# Antibody variants against Helicobacter pylori RecG

Target, from the ATP-dependent DNA helicase RecG: MQETDNLLKTLNVKSLLEALLVYTPKGYKDLNLLERFEIGLSGVLEVDILEKRNYAKVLKIFAYSKRFYKNLELVFFNYSAFHHSQFKTGESLFIYGKLEQSSFNQAYIINTPKI

Starting antibody Fv: VH: QVQLVQSGAEVKKPGSSVKVSCKASGGSSNNNRFGWVRQAPGQGLEWVGSVDPLDNDANYARKFQGRVTITADKSSNIAYMELTSLRFEDTAVYYCARFFPDDPDDPHSTFTFGMAVWGQGTTVTVSS VL: QSALTQPPSASGSPGQSVTISCTGTYNDPGMLDFVSWYQQHAGKVPKLMIFEVSKRASGVPDRFSGSKSGNTASLTVSGLQAEDEADYYCSSLVSPKVTIVFGGGTKLTVL

Predicted starting complex, target first:
């Protein structure tokens, strides 16, 4: 919570939603909320951060959607220690990405979501 | 083969502070959170909070917010729980625990919130 | 007041089955995907028995099983034995703020 608030102040924005609007590649038109929890759809989703785990080349963020009552994994390749510190357990944030399902563990995943 | 060894029992007066340590040994690189759970005499288990040893991201149960600080020293594999402004009802056994280990070299290994390894407990007695 | 409600006691005779419930007070069934069950004998540290609803921890006999339905998780102990007499706690995540909570505990008595 505190680190996220400090980052928002540094970026001169007031909320994570405003940050997504200002600093995403597509800006305003990327505000489309995920319409349904259906594999293959893309959209904006608010998630609660449950846990973060570092693997050799992968950062996984375990997250929960209150809107859909679904757990999902956010997967990042080529991450840094700065990326790890951006996620605080117990905090919420908006993400944009495509809903997929892992063939290995059947988890719902979003690869490399925009934050 | 992770083992958790906690510091010894403490007797404290109301209004003072206590700092309990928990040393993890037997594992090499281990990024799993340390959890803290307490149990007052004759009572059930109660969550206190946790810390991610990688960046000291701590999460506290609301009941303890403002009175507890949980930290970890990644280089020594020691976690600490400090509870301030002690009250008689803080008399309890304080356990540290470690979440079920996953394989950091296998991104398909599954993380879980089960606490698989427990320390022996540290009795804290708050008494006049 | 716990967000997870367990009956305070349960009992059964040797060889029978006993089921202990753990009901969320918040209608948030996704959080029950992370239910764990702990066994605690008197004077001992807790022992993880079941995690992620139904997975047995290493060394736990298969007569211990877990399940969930709706907003309720269940621990079933079949083929009840004297050494199963203990306190049993469920735990899970609770929204908001995403924190861990324990149920109030169930004292299992073997008659």
């Amino acid at each position: 919570m505190q680190e996220t608030d400090n980052l928002l102040k540094t970026l001169n924005v007031k909320s994570l939603l405003e940050a997504l609007l200002v600093y995403t590649p597509k800006g305003y038109k990327d505000l489309n909320l995920l319409e349904r929890f259906e594999i293959g759809l893309s959209g904006v989703l608010e998630v609660d951060i449950l846990e973060k785990r570092n693997y050799a080349k992968v950062l996984k963020i375990f997250a929960y959607s209150k809107r859909f009552y679904k757990n999902l994994e956010l997967v990042f390749f080529n991450y840094s220690a700065f990326h790890h510190s951006q996620f605080k357990t117990g905090e919420s944030l908006f993400i944009y990405g495509k809903l997929e399902q892992s063939s290995f563990n059947q988890a719902y995943i979003i690869n490399t979501p925009k934050i | 083969q992770v083992q958790l060894v906690q510091s010894g029992a403490e007797v404290k007066k109301p209004g003072s502070s206590v700092k309990v340590s928990c040393k993890a040994s037997g594992g090499s690189s281990n990024n799993n959170r340390f959890g803290w759970v307490r149990q007052a005499p004759g009572q059930g288990l109660e969550w206190v909070g946790s810390v991610d040893p990688l960046d000291n991201d701590a999460n506290y149960a609301r009941k303890f917010q403002g009175r507890v600080t949980i930290t970890a020293d990644k280089s020594s594999n020691i976690a600490y729980m400090e509870l301030t402004s002690l009250r008689f009802e803080d008399t309890a056994v304080y356990y540290c625990a470690r979440f079920f280990p996953d394989d950091p070299d296998d991104p398909h290994s599954t993380f879980t919130f089960g606490m698989a390894v427990w320390g022996q407990g540290t009795t804290v007695t708050v008494s006049s | 007041q716990s967000a997870l409600t367990q009956p305070p006691s349960a009992s059964g005779s040797p060889g029978q089955s006993v089921t202990i419930s753990c009901t969320g007070t918040y209608n948030d069934p996704g959080m029950l995907d992370f239910v764990s069950w702990y066994q605690q004998h008197a004077g001992k540290v807790p022992k993880l028995m079941i995690f992620e609803v139904s997975k047995r921890a290493s060394g736990v006999p298969d007569r211990f099983s877990g399940s969930k339905s709706g907003n309720t998780a269940s621990l079933t102990v079949s083929g009840l034995q004297a050494e199963d007499e203990a306190d049993y706690y469920c735990s899970s995540l609770v929204s908001p703020k995403v924190t861990i909570v324990f149920g109030g505990g169930t004292k299992l008595t073997v008659l």

Antibody residues carry the prefix H: (heavy chain) or L: (light chain) and are numbered sequentially along each chain. Target residues have no prefix.

The site lay mostly on the target's strands. CDR-H1 and CDR-H2 met the charged run E51, K52 and R53, along with H84, K88 and T89. CDR-H3 reached from L50 and F62 across to Y55 and F104, while the light chain covered L50, Y64, Y69 and N71. All structures, and all gains, losses and neutral effects, were computed rather than measured. Each variant was built on the best design so far, called the parent.

## CDR-H3 and the surface from E51 to A56

The first variant combined F to R at position H:99 with H to N at position H:108. The phenylalanine had no stable contact with the target, and the histidine rested against F104. The predicted effect was positive, and this variant became the parent. H:R99 formed a salt bridge with E51, while H:N108 stayed on F104. The added charge pair was the likelier cause, although neither change was tried alone.

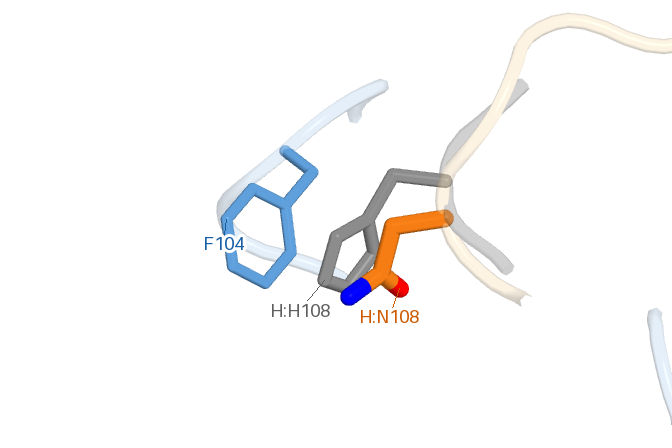
H to N at position H:108 beside F104, with the old side chain gray, the new one orange and the target blue. The close-ups each come from a single predicted structure, whose polar contacts are dashed; the description keeps to bonds found in a majority of the models.

Next came D to L at position H:102 and S to D at position H:109. The aspartate had formed a salt bridge with R53 and a hydrogen bond with Y55, which the serine only grazed. This variant was predicted to bind more weakly. H:L102 held no lasting contact, and H:D109 merely brushed N105. Leucine can replace neither polar interaction, which probably contributed.

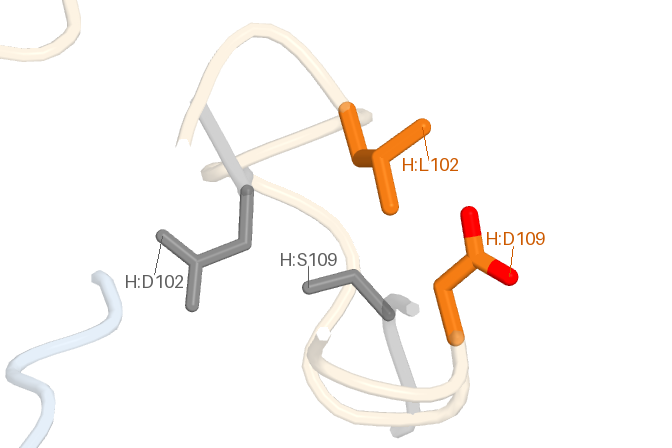
D to L at position H:102 and S to D at position H:109, with the old binder overlaid on the new pose.

P to I at position H:104 was paired with D to E at position L:28. The proline's backbone had hydrogen-bonded to that of A56, and the aspartate had scarcely reached Y64. The pair had a negative predicted effect. Neither new residue settled on the target, and H:R33 lost its salt bridge with E51, suggesting a disturbance beyond the changed sites.

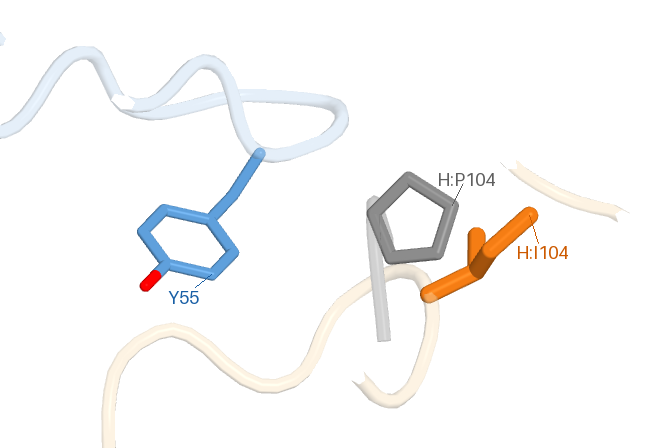
P to I at position H:104, shown with Y55.

D to L at position H:105 accompanied F to W at position H:113. The aspartate had skimmed A56, while the phenylalanine lay against L50 and E51. Weaker binding was predicted. Both replacements kept those contacts, but CDR-H2 lost hydrogen bonds to H84 and T89. The larger ring may have shifted the heavy chain.

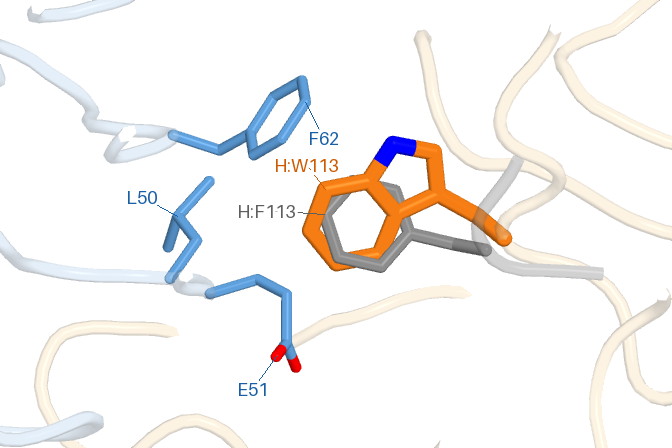
F to W at position H:113, with L50, E51 and F62.

Another variant made the changes P to R at position H:104 and D to N at position H:106. The old residues had supplied the backbone bond to A56 and a faint contact with Y55, respectively. The predicted effect was negative. Both contacts survived and so did not explain the result, though backbone hydrogen bonds elsewhere, involving R53 and T89, were lost.

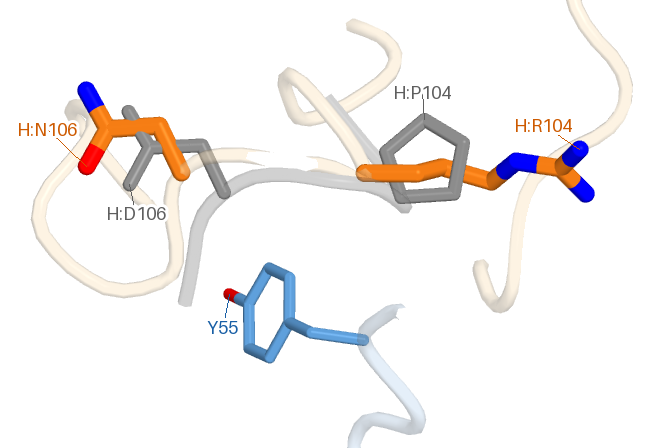
P to R at position H:104 and D to N at position H:106, near Y55.

## Both chains around L50, E51 and Y69

F to L at position L:34 replaced a CDR-L1 ring that had leaned on L50 and N71. The variant was predicted to bind more tightly and became the parent. H:L34's counterpart contacts were few: the leucine kept only N71, and L:D33 lost its hydrogen bond there, but H:F113 now reached F62. The smaller side chain may have let that heavy-chain ring seat better.

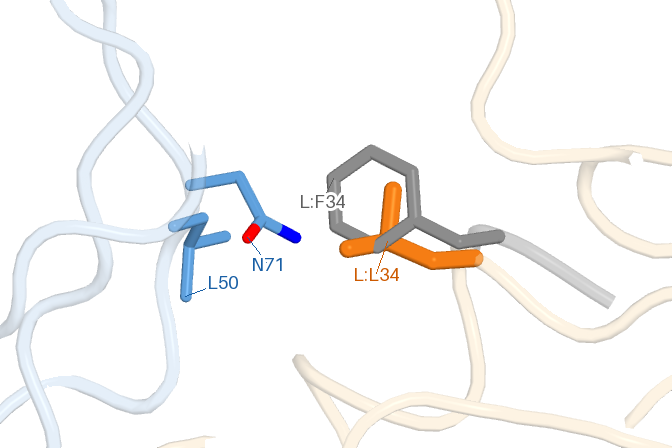
F to L at position L:34, with L50 and N71.

R to H at position H:33 changed a CDR-H1 residue that had a salt bridge with E51 and a hydrogen bond with T89. Binding was predicted to weaken. Histidine touched both residues but made neither bond, probably because it is shorter than arginine and mostly uncharged.

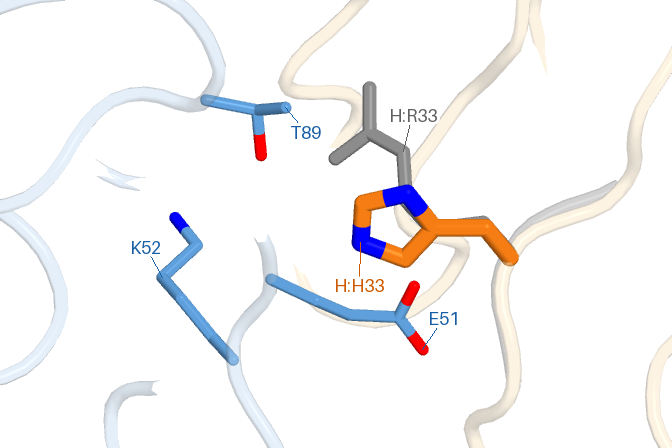
R to H at position H:33, with E51, K52 and T89.

F to T at position H:111 came with P to Q at position L:29. The ring had lain across E51, R53 and F62, and the proline against Y69. The predicted effect was positive, and both changes passed into the parent. H:T111 only grazed R53, while L:Q29 stayed on Y69. R53 lost hydrogen bonds to CDR-H1 but now lay against H:R99, despite their like charges, and H:N31 gained contact with N54. Removing the ring may have allowed repacking, but the contacts gave no clear explanation.

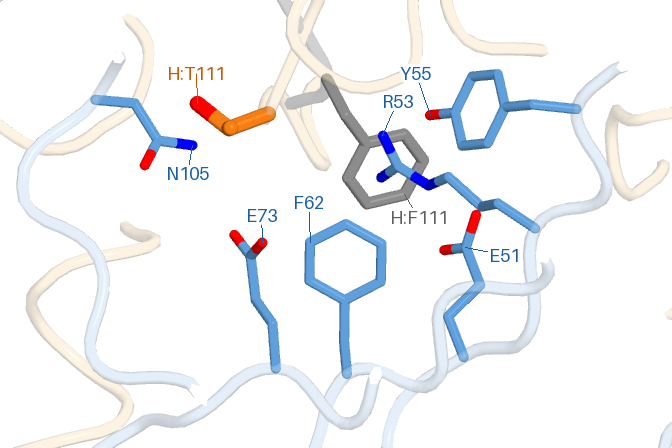
F to T at position H:111, with surrounding residues including E51, R53 and F62.

Within CDR-L1, Y to T at position L:26 joined G to R at position L:30. The tyrosine had touched Y69, and the glycine backbone had hydrogen-bonded to Y64 and N71. This variant was predicted to bind more weakly. L:T26 made no lasting contact, and L:R30 reached Y69 without the glycine's bonds. L:N27 also lost its bond to Y64, so the loop may need glycine to approach closely.

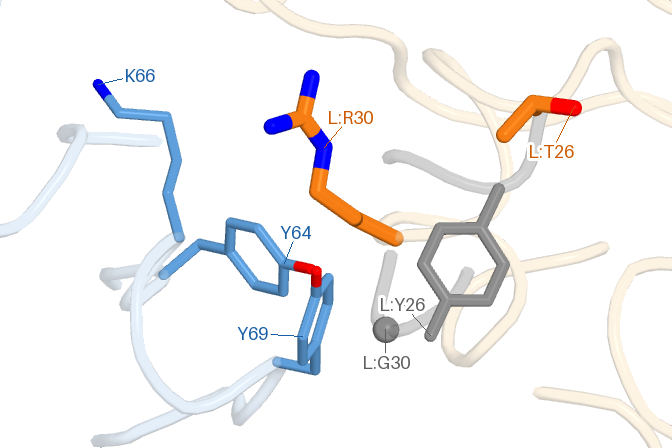
G to R at position L:30 and Y to T at position L:26, with Y64, K66 and Y69, the old binder overlaid on the new pose.

D to P at position H:106 was combined with F to G at position H:113. The aspartate had brushed Y55, whereas the ring covered L50, E51 and F62. The predicted effect was strongly negative. H:P106 settled against Y55, but H:G113 held nothing, and the backbone bond from H:P104 to A56 disappeared. Both the missing ring and a reshaped loop could have contributed.

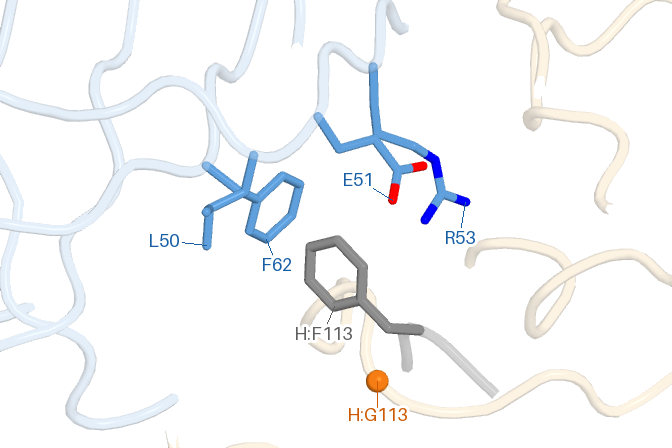
F to G at position H:113, with L50, E51, R53 and F62.

## The edge at K88, T89 and G90

D to S at position H:57 altered a CDR-H2 residue that had paired with the charge of K52, touched K88 and hydrogen-bonded to T89. The prediction was for weaker binding. Serine kept none of these contacts, and H:R33 also let go of T89. A carboxylate appeared well suited to this spot beside two lysines.

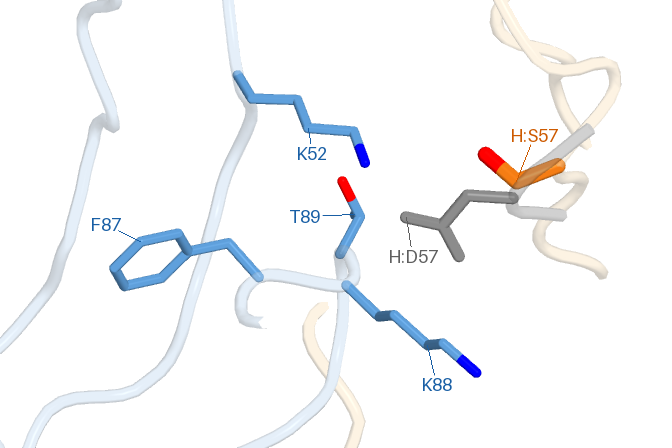
D to S at position H:57, with K52, F87, K88 and T89.

D to G at position H:103 went with V to F at position L:98. The aspartate had hardly met Y55, while the valine sat against D48 and L50 and shared a backbone hydrogen bond with G90. The variant was predicted to bind much more weakly. L:F98 added contacts with Y64 and K66 but lost the G90 bond, and H:D102 lost its bond to Y55. Crowding by the ring or loosening of CDR-H3 by glycine may have been responsible.

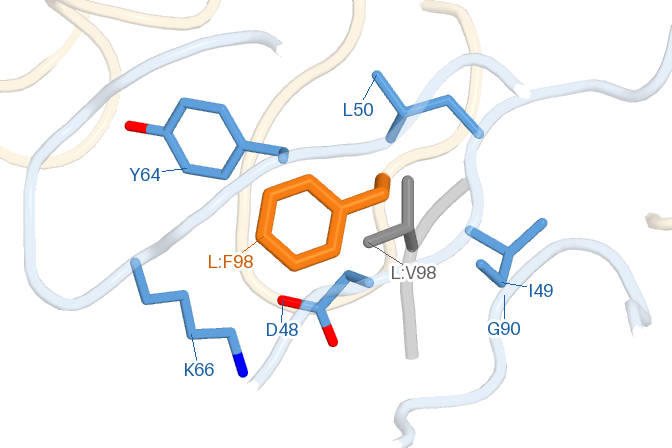
V to F at position L:98, with D48, L50, Y64, K66 and G90.

## The loops over Y55 and F62

D to F at position H:102 was tried with F to G at position H:113. The aspartate had hydrogen-bonded to Y55, and the phenylalanine had spanned L50, E51 and F62. Together the changes had a negative predicted effect. H:F102 spread over R53, N54 and Y55, while H:G113 again made no stable contact. The new packing apparently did not make up for what was removed.

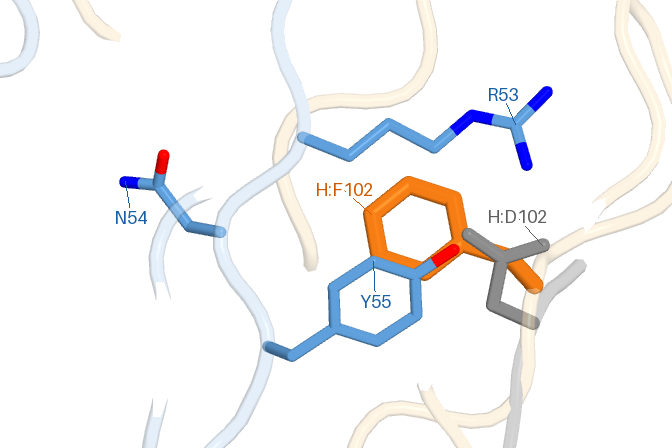
D to F at position H:102, with R53, N54 and Y55.

D to N at position H:105 and L to R at position L:34 replaced residues with only glancing contacts in this parent, the first with A56 and the second with L50 and N71. Predicted binding fell. H:N105 still skimmed A56, and L:R34 hardly engaged F62 and N71. L:M31 came off L50 and L:V98 lost its G90 bond, perhaps because a long, charged side chain fitted poorly nearby.

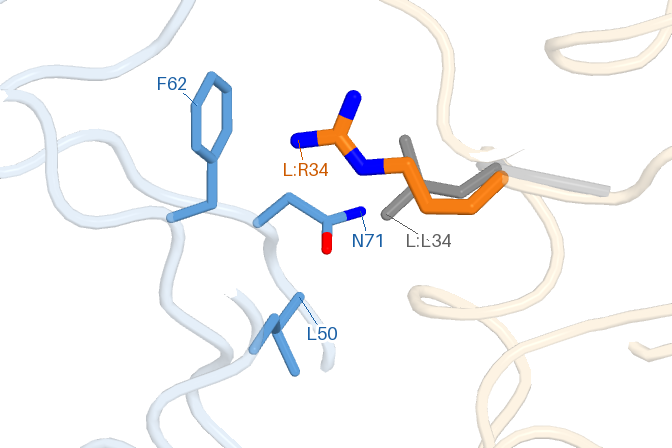
L to R at position L:34, with L50, F62 and N71.

P to V at position H:107 was coupled with Q to W at position L:29. The proline had rested on Y55 and V58, with a backbone bond to K60, and the glutamine had touched Y69. The predicted effect was negative. Valine preserved the proline's contacts, but L:W29 and L:Y26 both left Y69, and L:N27 lost its bond to Y64. Disruption of CDR-L1 seemed the likelier cause.

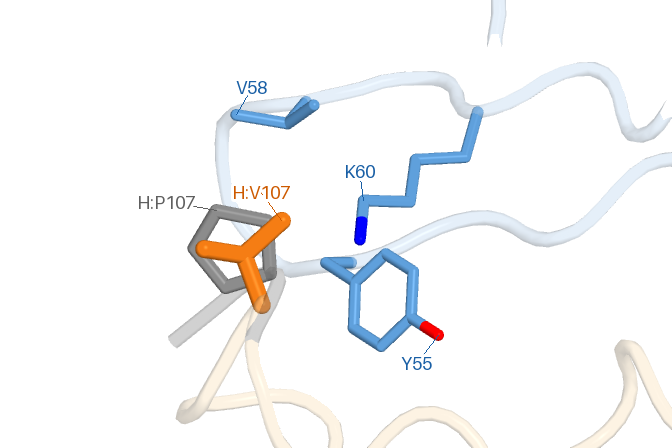
P to V at position H:107, with Y55, V58 and K60.

F to L at position H:113 accompanied N to L at position L:27. The ring had covered L50, E51 and F62, and the asparagine backbone had bonded to Y64. Much weaker binding was predicted. H:L113 retained only E51, and L:L27 had no stable partner. Losing contacts on both chains at once may explain the size of the drop.

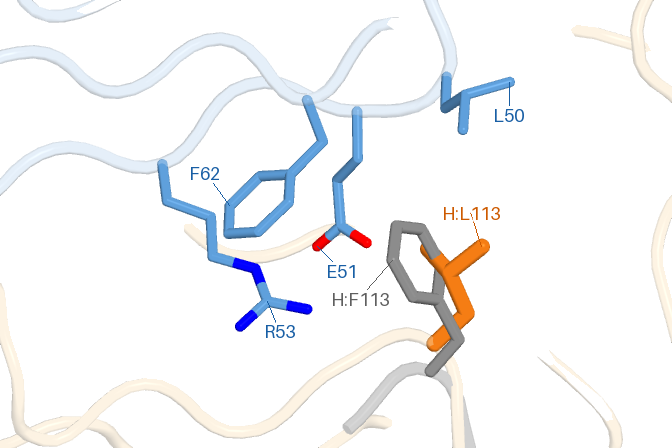
F to L at position H:113, with L50, E51, R53 and F62.

D to Q at position H:52 was paired with P to W at position H:104. The aspartate had hydrogen-bonded to H84, and the proline backbone to A56. The predicted effect was roughly neutral, and the parent was kept. H:Q52 bonded to the backbone of K52, H:W104 lay against R53, and H:R33 regained a salt bridge with E51. These gains may have balanced the lost bonds.

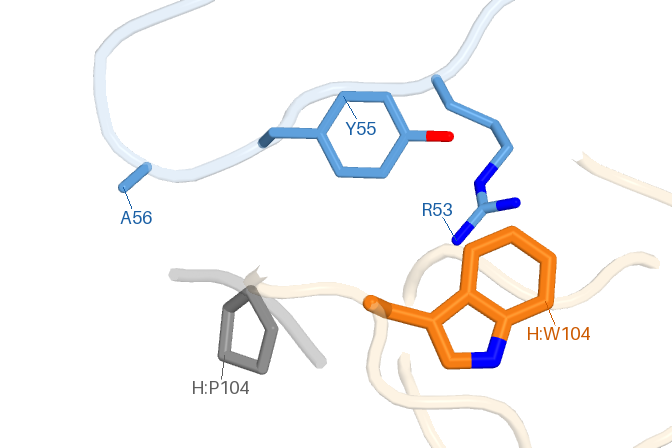
P to W at position H:104, with R53, Y55 and A56.

## The whole interface

The best design carried H:R99, H:N108, H:T111, L:Q29 and L:L34. It was predicted to bind far more tightly than the starting antibody, and its interface was modelled with confidence.

Final sequence: VH: QVQLVQSGAEVKKPGSSVKVSCKASGGSSNNNRFGWVRQAPGQGLEWVGSVDPLDNDANYARKFQGRVTITADKSSNIAYMELTSLRFEDTAVYYCARRFPDDPDDPNSTTTFGMAVWGQGTTVTVSS VL: QSALTQPPSASGSPGQSVTISCTGTYNDQGMLDLVSWYQQHAGKVPKLMIFEVSKRASGVPDRFSGSKSGNTASLTVSGLQAEDEADYYCSSLVSPKVTIVFGGGTKLTVL

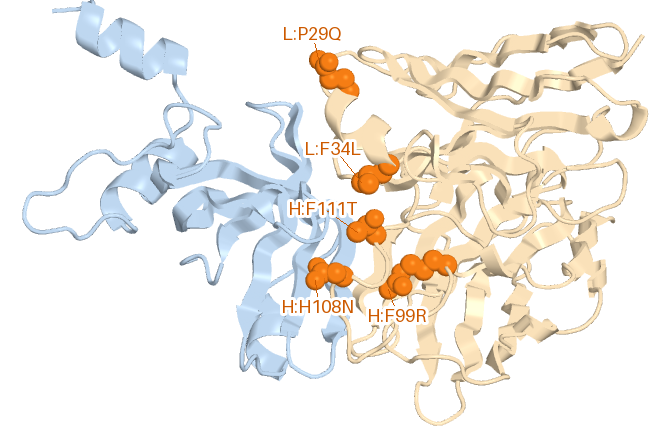
The final complex, with the target pale blue, the binder pale orange and side chains that differ from the start as orange spheres.

The predictions favored matched charges around a hydrophobic center. Near E51 they favored arginine at H:33 and H:99, and beside K52 and T89, aspartate at H:57. Phenylalanine at H:113 covered L50 and F62, and aspartate at H:102 bonded to Y55. Every variant that replaced either was predicted to bind more weakly, though each carried a second change. Only the preferences at H:33, H:57 and L:34 were isolated by single changes.

On the light chain, the predictions favored modest side chains: leucine at L:34, valine at L:98 and glycine at L:30, with backbone bonds to Y64, N71 and G90 intact. They disfavored variants that removed the charged anchors, resized the H:113 ring, or put bulky residues at L:29, L:30 or L:98.